# Design review: a helical minibinder against a cyanobacterial CYTH domain-containing protein

The starting design is a 69-residue minibinder whose two helices lie against a CYTH domain-containing protein from Cyanophyceae. Every structure here is a prediction, and each outcome is inferred from those models with no measurement behind it.

Target sequence: MLQRKSTPLILPEENKFPDCLTMELKVEPVSTGIFSSRDREQLKLYLTIQFNEQWVQMLLGRVRFGLKGGELRLRLKNGKIPLEARNFSGSFDPDVEKQRKQQESKENHSKVEASWDKNQPGVKANHGEKNTGGTTDGFQFIDYQITTKGSEETPAWVFEVKTGQPVFKGLLKEVELGTIDVMAKPCYIEATFEVFKPDVHVTGAEGLWSPEISREERVVLDRKIALLILEHQLKPYLSKVVLKYD

Starting design: RRRRLRRKRRLLKRLMRHLRKWFKQMKEKLEKENTEASKEKLKELEEIKKKVKEEFREEMEELEEEMRR

Modelled complex:
Amino acid sequence: MLQRKSTPLILPEENKFPDCLTMELKVEPVSTGIFSSRDREQLKLYLTIQFNEQWVQMLLGRVRFGLKGGELRLRLKNGKIPLEARNFSGSFDPDVEKQRKQQESKENHSKVEASWDKNQPGVKANHGEKNTGGTTDGFQFIDYQITTKGSEETPAWVFEVKTGQPVFKGLLKEVELGTIDVMAKPCYIEATFEVFKPDVHVTGAEGLWSPEISREERVVLDRKIALLILEHQLKPYLSKVVLKYD
Amino acid sequence: RRRRLRRKRRLLKRLMRHLRKWFKQMKEKLEKENTEASKEKLKELEEIKKKVKEEFREEMEELEEEMRR
């Protein structure tokens, strides 16, 4: 069964902070029907990505962080994703957006919005009603934006949590990123998730300082030390996946 | 307001004092381990320390110029 034609080869995944971010890719060949007249082989590309908070151990104590943004970047070799064949963009309120996006994807571009309540814990609208109105410990993907950019060989998706929202939490399972035109074999698909300092949000810290430090001082110091220590580890990416389609 | 600026200056000075203590404690711990890994971490720690000093100096200079207004 697994011996079918052109099985993609997935190289070992690199997830530097696996509690904070894990990323997986999947491709499926597009079936050619009688009314399909495509000359080239095409692949549907799916992303599974999970966000949460990550504790990082230091010599004195530990810090916890999550992400308020980042960039999924693809680098294709011997393949491309035409602009009209890209998916997974827009602004989302999961309760309303799921129903609306299913309607729109039938007409314009394919877009999949999974039910956060049924598939993964912690993915639900934050209207301030159900979970104490807190944005720090029960937050779900309620107000975020994903936009696309880049060339057909180097497309990218920019993730942003809207101002005033907590960090990303939850799972987006097998979301369709787009359709790849295979130009030659082997076709390589490299995905990286890259962040910058403003994308990183410190959500907690323990044991870094003596008890005499004021709460105001502690908040500033926790962030400054966490970002300085993480700076080297954030580059060049937090996660990388490579697929080879032969 | 000048009162806000003086409070910010005092905060920056206290933050730098705490950071110096933290760097000293980290350095002492890494020196006790005395491994090849800890020696590399010491080099990284010194580079971070340099960066922090420069950032703090720039913030203080900026604040002092604003206070002279």

The binder's first helix follows a largely hydrophobic strip of the target. Binder L15, H18 and L19 gather around target L221, and binder W22 meets target W209, I225 and I229. Further along, binder M26, K29 and L30 rest against the target loop carrying L59 and L60. From the second helix, binder I48 and V52 cover target L228. Salt bridges border this surface, joining binder R14 to target E217, binder K51 to target E231, and binder E55 and E59 to target K224.

Each variant makes one replacement in the running best, which begins as the starting design, and is compared with it.

## 1. E59Y

Binder E59, on the second helix, forms a salt bridge with target K224 and is replaced by tyrosine. Predicted binding is weaker, and the replacement is dropped. The variant cannot be placed reliably on the target, so its contacts are unknown. A neutral ring cannot supply the charge that pairs with lysine, which may account for the loss.

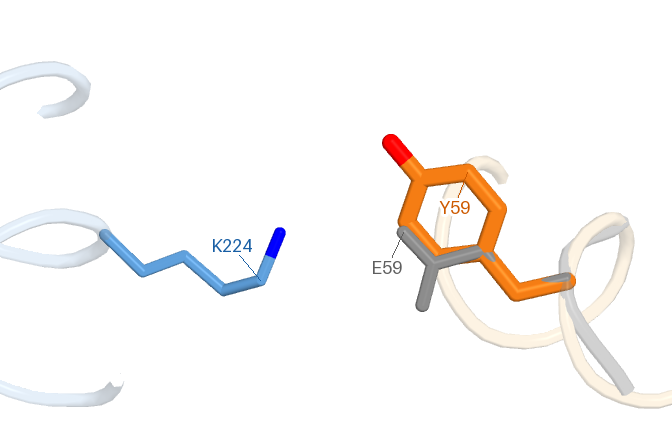
E59Y beside target K224, with the variant laid onto the earlier design's pose, the old side chain in gray, the new one in orange and the target in blue. Dashes in these pictures mark polar contacts in a single prediction; the text counts only contacts that most of the models share.

## 2. K51R

Binder K51, also on the second helix, pairs with target E231 and becomes arginine. Predicted binding is essentially unchanged, so lysine stays. R51 preserves the salt bridge and adds a hydrogen bond to target H232, while binder W22 picks up target L60. Either basic residue seems to serve, and the added contacts bring no evident benefit.

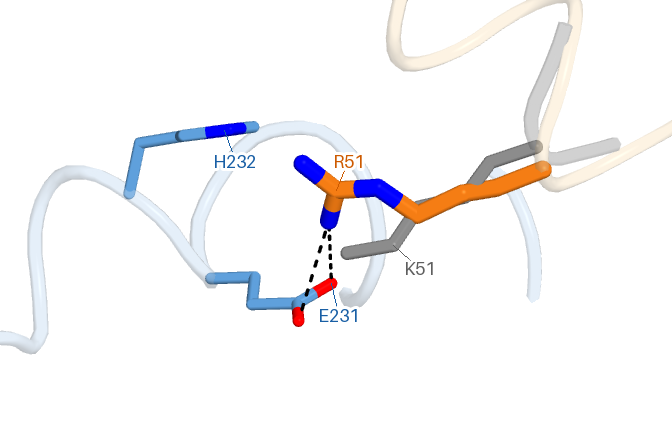
K51R with target E231 and H232.

## 3. E33D

Binder E33, on the first helix, has no lasting contact with the target and is shortened to aspartate. The variant is expected to bind about as well as the running best and is not kept. D33 does not engage the target either, so the length of this acidic side chain probably matters little.

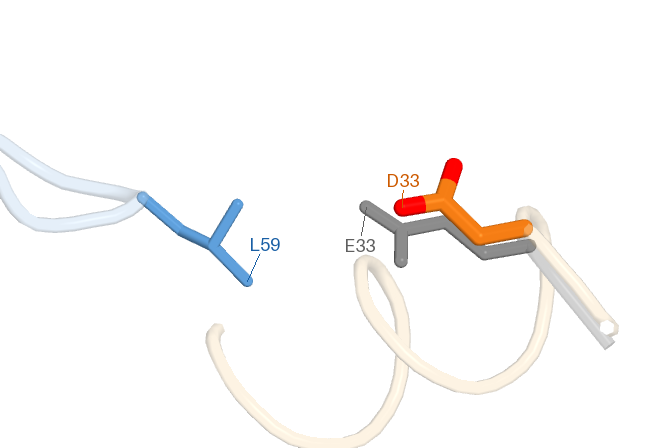
E33D with target L59.

## 4. Q25W

Tryptophan replaces binder Q25, a first-helix residue that only grazes target L60. This variant is expected to be a weaker binder, and glutamine remains. The models give no dependable arrangement for the complex. Although a nearby leucine could in principle welcome an aromatic partner, the large ring may crowd the target loop.

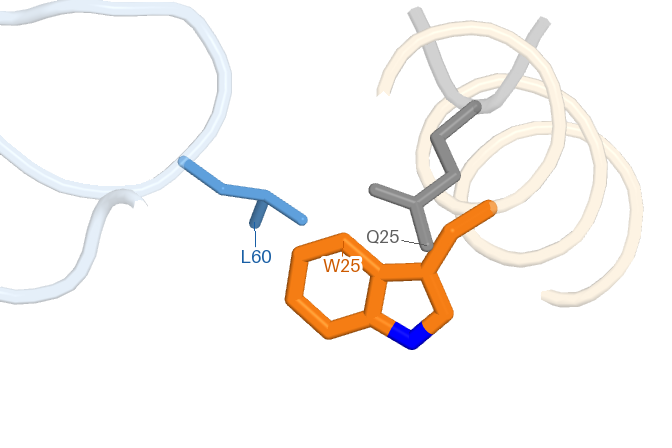
Q25W with target L60.

## 5. L15V

Binder L15, on the first helix, lies against target E217, V220 and L221 and is replaced by the smaller valine. Predicted binding is stronger, and the variant becomes the running best. V15 keeps the hydrophobic partners, target V220 and L221, and lets go of E217. Binder L11 now reaches target E216 and E217, and binder E55 forms a salt bridge with target K197. The shorter side chain plausibly lets the helix settle closer, bringing other residues into play.

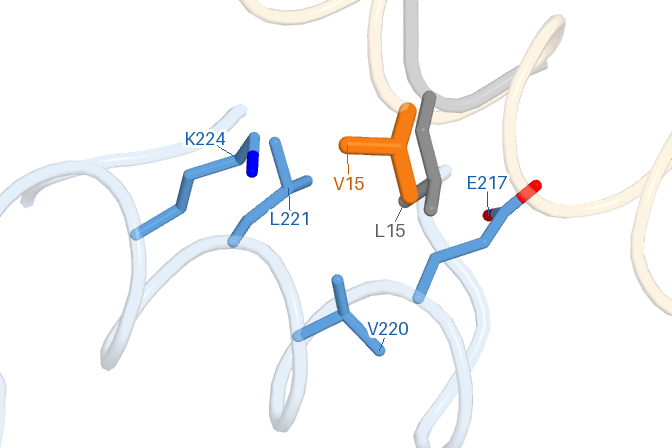
L15V with target E217, V220, L221 and K224.

## 6. K24R

Binder K24 sits on the first helix without a regular partner on the target and is changed to arginine. There is no appreciable change in predicted binding, and the replacement is set aside. R24 likewise stays clear of the target, as might be expected for a swap that conserves charge away from the interface.

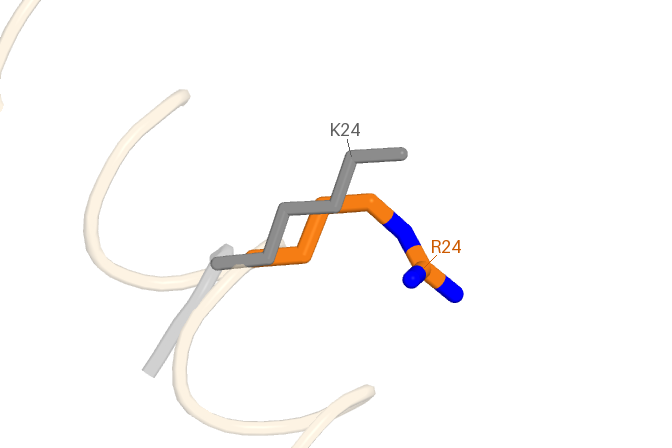
K24R, with no target residue near enough to draw.

## 7. L11Y

Binder L11, on the first helix, leans on target E216 and E217 in the running best and becomes tyrosine. Predicted binding is far weaker, so leucine is retained. No trustworthy placement emerges from which to read new contacts. If this end of the helix sits close to the target, a longer, rigid ring may not fit where leucine does.

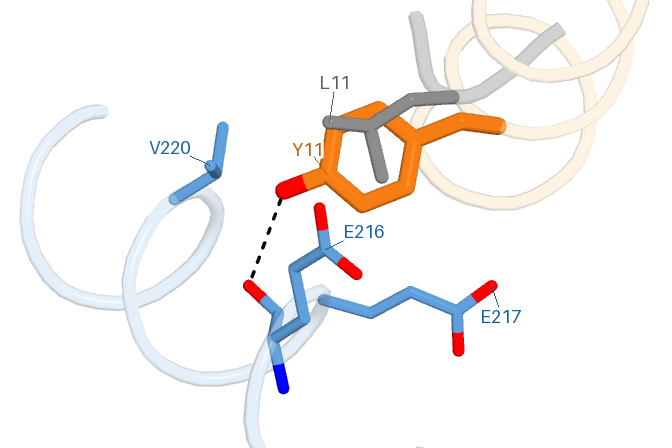
L11Y with target E216, E217 and V220.

## 8. M26L

Leucine replaces binder M26, which extends from the first helix to target L59 and L60. The two designs come out about level in predicted binding, and methionine stays. L26 touches only target L59, and an unfavorable approach between binder E55 and target E231 disappears. These changes may offset each other, or neither may matter much.

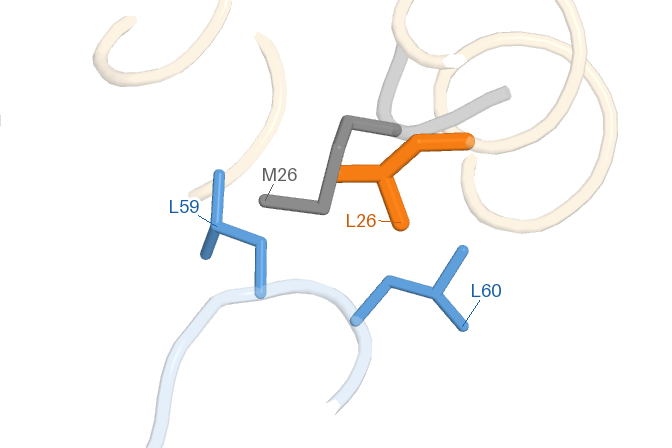
M26L with target L59 and L60.

## 9. L11E

Binder L11, resting against target E216 and E217, is now changed to glutamate. The variant is expected to be a much weaker binder and is discarded. Its position on the target is again uncertain. An acid beside these target glutamates would probably be repelled. Taken with the tyrosine result, this suggests that the position needs a nonpolar side chain of moderate size, able to lie along the glutamates' carbon stems.

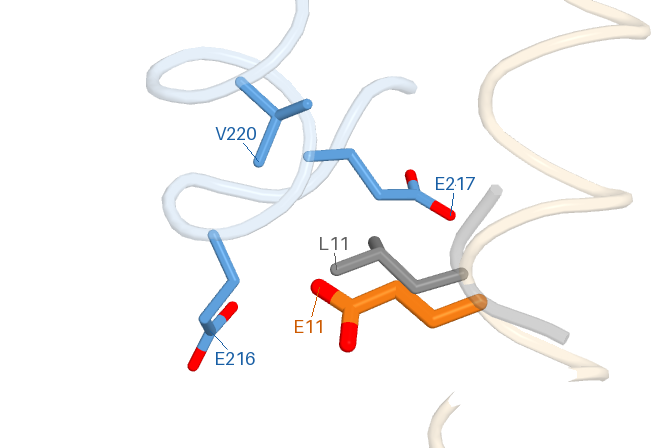
L11E with target E216, E217 and V220.

## 10. I48L

Binder I48, on the second helix, contacts target I229 in the running best and is replaced by its isomer leucine. Predicted binding holds about steady, and isoleucine is kept. L48 meets target L228 instead, and the salt bridge between binder E55 and target K197 is lost. This hydrophobic patch apparently accepts either shape, and that bridge does not look essential by itself.

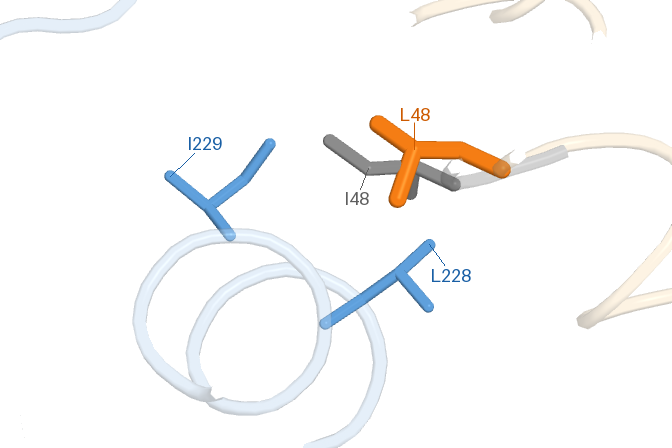
I48L with target L228 and I229.

## 11. E59R

Arginine replaces binder E59, reversing the charge opposite its salt-bridge partner, target K224. The result is weaker predicted binding, so glutamate remains. The models do not settle on a credible complex. Arginine would be expected to repel the lysine, but neutral tyrosine also lost ground here, so the simplest shared explanation is the missing negative charge.

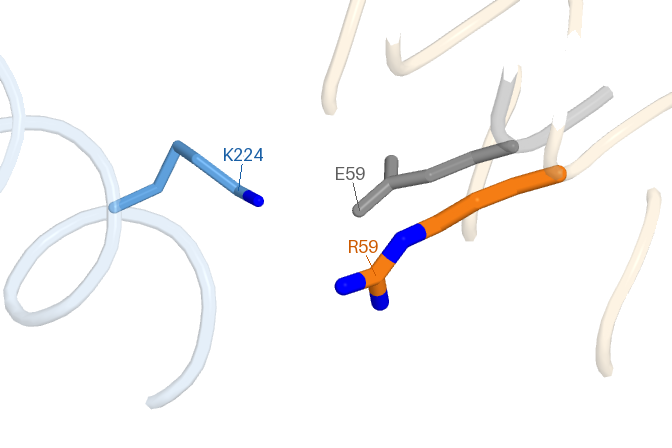
E59R with target K224.

## 12. V52A

Binder V52, on the second helix, sits against target L228 and is trimmed to alanine. This variant is expected to be a stronger binder and takes over as the running best, carrying V15 with it. A52 still touches target L228. Binder K51 gains contact with that leucine and a salt bridge to target E231, while binder V15 reaches target K224. Less bulk probably allows a closer fit, and alanine's preference for helices may also help.

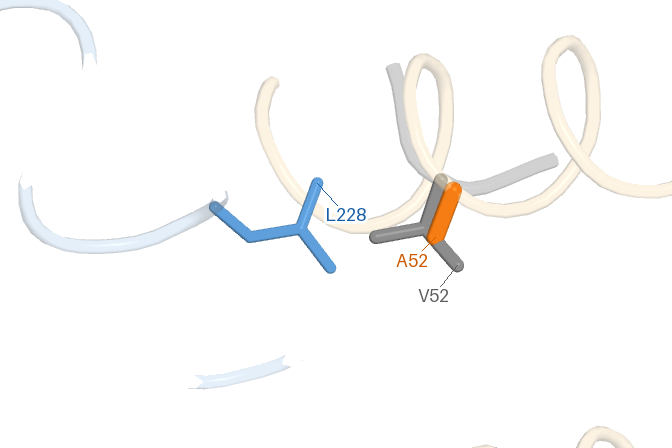
V52A with target L228.

## 13. E55M

Binder E55, on the second helix, forms a salt bridge with target K197 but also lies near the like-charged target E231. It is replaced by methionine. Predicted binding is much weaker, and the replacement is dropped.

M55 lies against target K224, and contacts shift across the interface. Binder V15 trades target K224 for E217, binder L19 gains target I225, and binder E59 adds nonpolar contact with target K224. Binder H18 loses target L221, and binder W22 loses target I225. Since I48L gave up the K197 bridge at no clear cost, the glutamate may have a broader role, balancing the nearby target lysines and keeping the helices aligned.

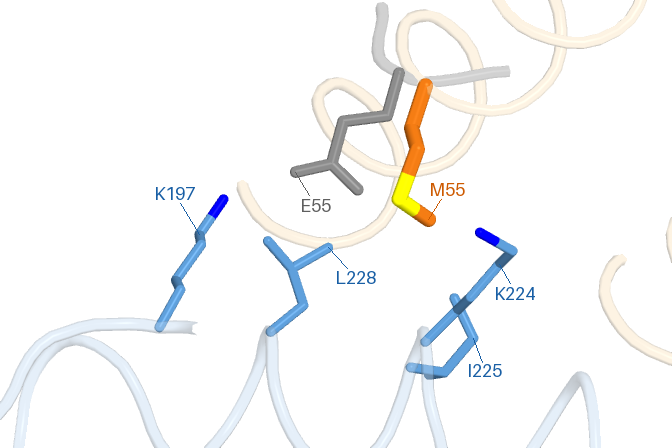
E55M with target K197, K224, I225 and L228.

## 14. K51R

Arginine is tried at binder position 51 again, now alongside V15 and A52. Here K51 lies along target L228 and E231, pairs with the latter's charge, and comes close to the positive target K197. Predicted binding is about the same, and lysine stays. R51 keeps the salt bridge and hydrogen-bonds to the backbone of target L228, giving up the lysine's other contacts. In both backgrounds, a positive charge facing target E231 appears sufficient.

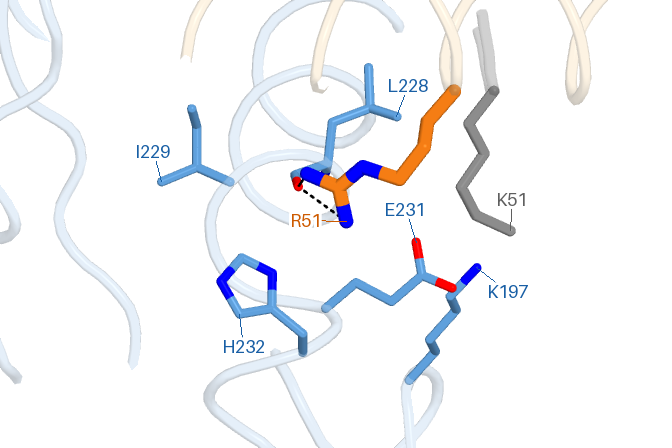
K51R with target K197, L228, I229, E231 and H232.

## 15. R1S

Binder R1, in the loop at the start of the chain, makes no persistent contact with the target and becomes serine. The replacement leaves predicted binding much as it was and is not carried forward. S1 finds no partner either, suggesting that this terminal charge contributes little.

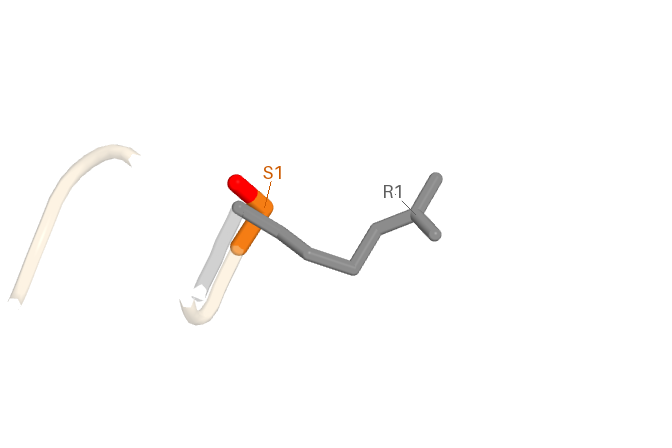
R1S, with no target residue within drawing range.

## 16. M26G

Binder M26, which rests on target L59 and L60, is replaced by glycine, removing its side chain. Predicted binding is stronger, and this becomes the running best, with V15 and A52 retained.

G26 only brushes those leucines. However, binder W22, one helical turn away, gains contact with target L59 and L208 and a hydrogen bond to the backbone of target L60. The vacated space seems to let the tryptophan and the target loop come together, outweighing glycine's usual cost in a helix. Leucine at this position kept most of the bulk, which would explain why it gave no such gain.

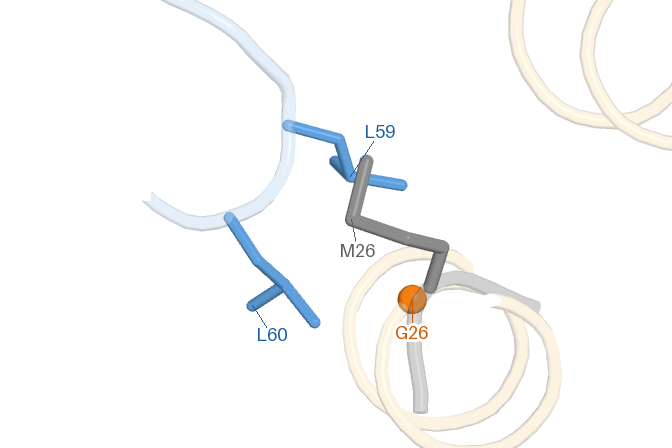
M26G with target L59 and L60.

## 17. L19F

Binder L19, in the middle of the first helix, touches target W209 and L221 and is enlarged to phenylalanine. The variant is expected to be a far weaker binder, so leucine is kept.

F19 retains both partners and also reaches target K224, I225 and L228. Binder F56 meets target K224, and binder E55 forms a salt bridge with it. Meanwhile, binder V15 loses target K224 and binder I48 loses target L228. The added contacts do not explain the outcome, but the losses hint that the ring acts as a wedge, displacing residues on both helices.

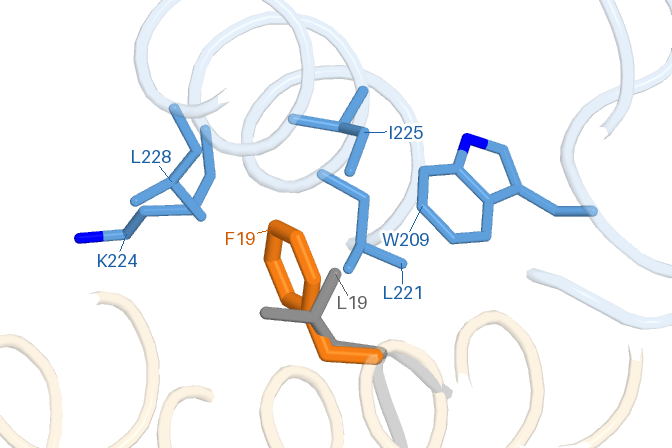
L19F with target W209, L221, K224, I225 and L228.

## 18. E64N

Binder E64, late in the second helix, has no consistent contact with the target and is changed to asparagine. Predicted binding shows no real difference, and glutamate stays. N64 is also out of contact, so this charge seems dispensable for the interface.

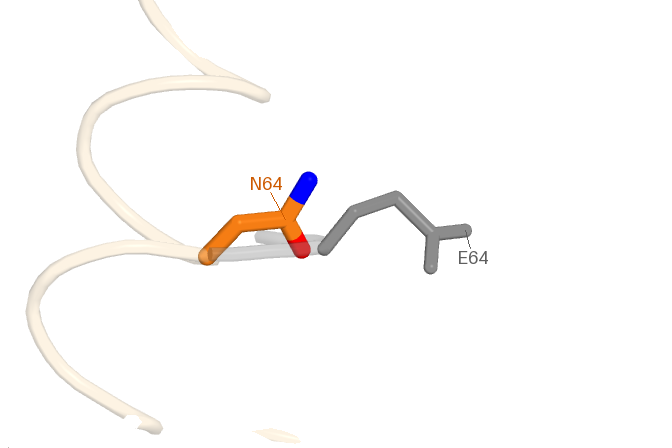
E64N, with no target residue close enough to show.

## The best design

The best design carries L15V, V52A and M26G. Its predicted binding is far stronger than that of the starting design, and its interface is modelled with confidence.

Final sequence: RRRRLRRKRRLLKRVMRHLRKWFKQGKEKLEKENTEASKEKLKELEEIKKKAKEEFREEMEELEEEMRR

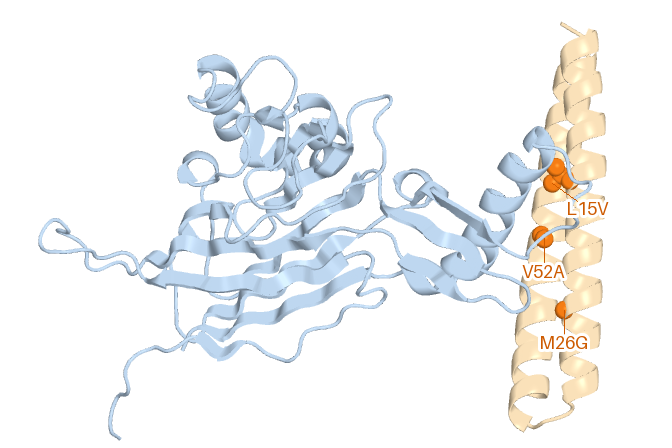
The whole final complex, with the target in pale blue, the binder in pale orange and the side chains that differ from the start as orange spheres.

## What this target wants from a binder

The predictions favor a close hydrophobic fit with small residues at the tight spots: valine at binder position 15 against target V220, L221 and K224, alanine at 52 against target L228, and glycine at 26 beside target L59 and L60. Each of these replacements removes bulk and brings other binder residues into contact.

Binder W22 appears to be the central anchor, nestling among target M58, L59, L60, L208, W209 and I225 and hydrogen-bonding to the loop backbone. Binder K29, L30 and L45 hold target L59, binder R14 and H18 engage target E217, and H18 also covers target I213 and L221. None of these was varied, so their importance is inferred from contacts alone.

Aliphatic side chains of moderate size are favored elsewhere: leucine at binder positions 11 and 19, and isoleucine or leucine at 48, over target L228 and I229. Along the polar edge, the models prefer glutamate at binder 55 and 59, near target K197 and K224, and accept lysine or arginine at 51, opposite target E231.

The predictions argue against the aromatic replacements tried at binder 11, 19, 25 and 59, an acid at 11, and loss of the negative charge at 55 or 59. The replacements at binder 1, 24, 33 and 64, which lack regular target contacts, make little predicted difference.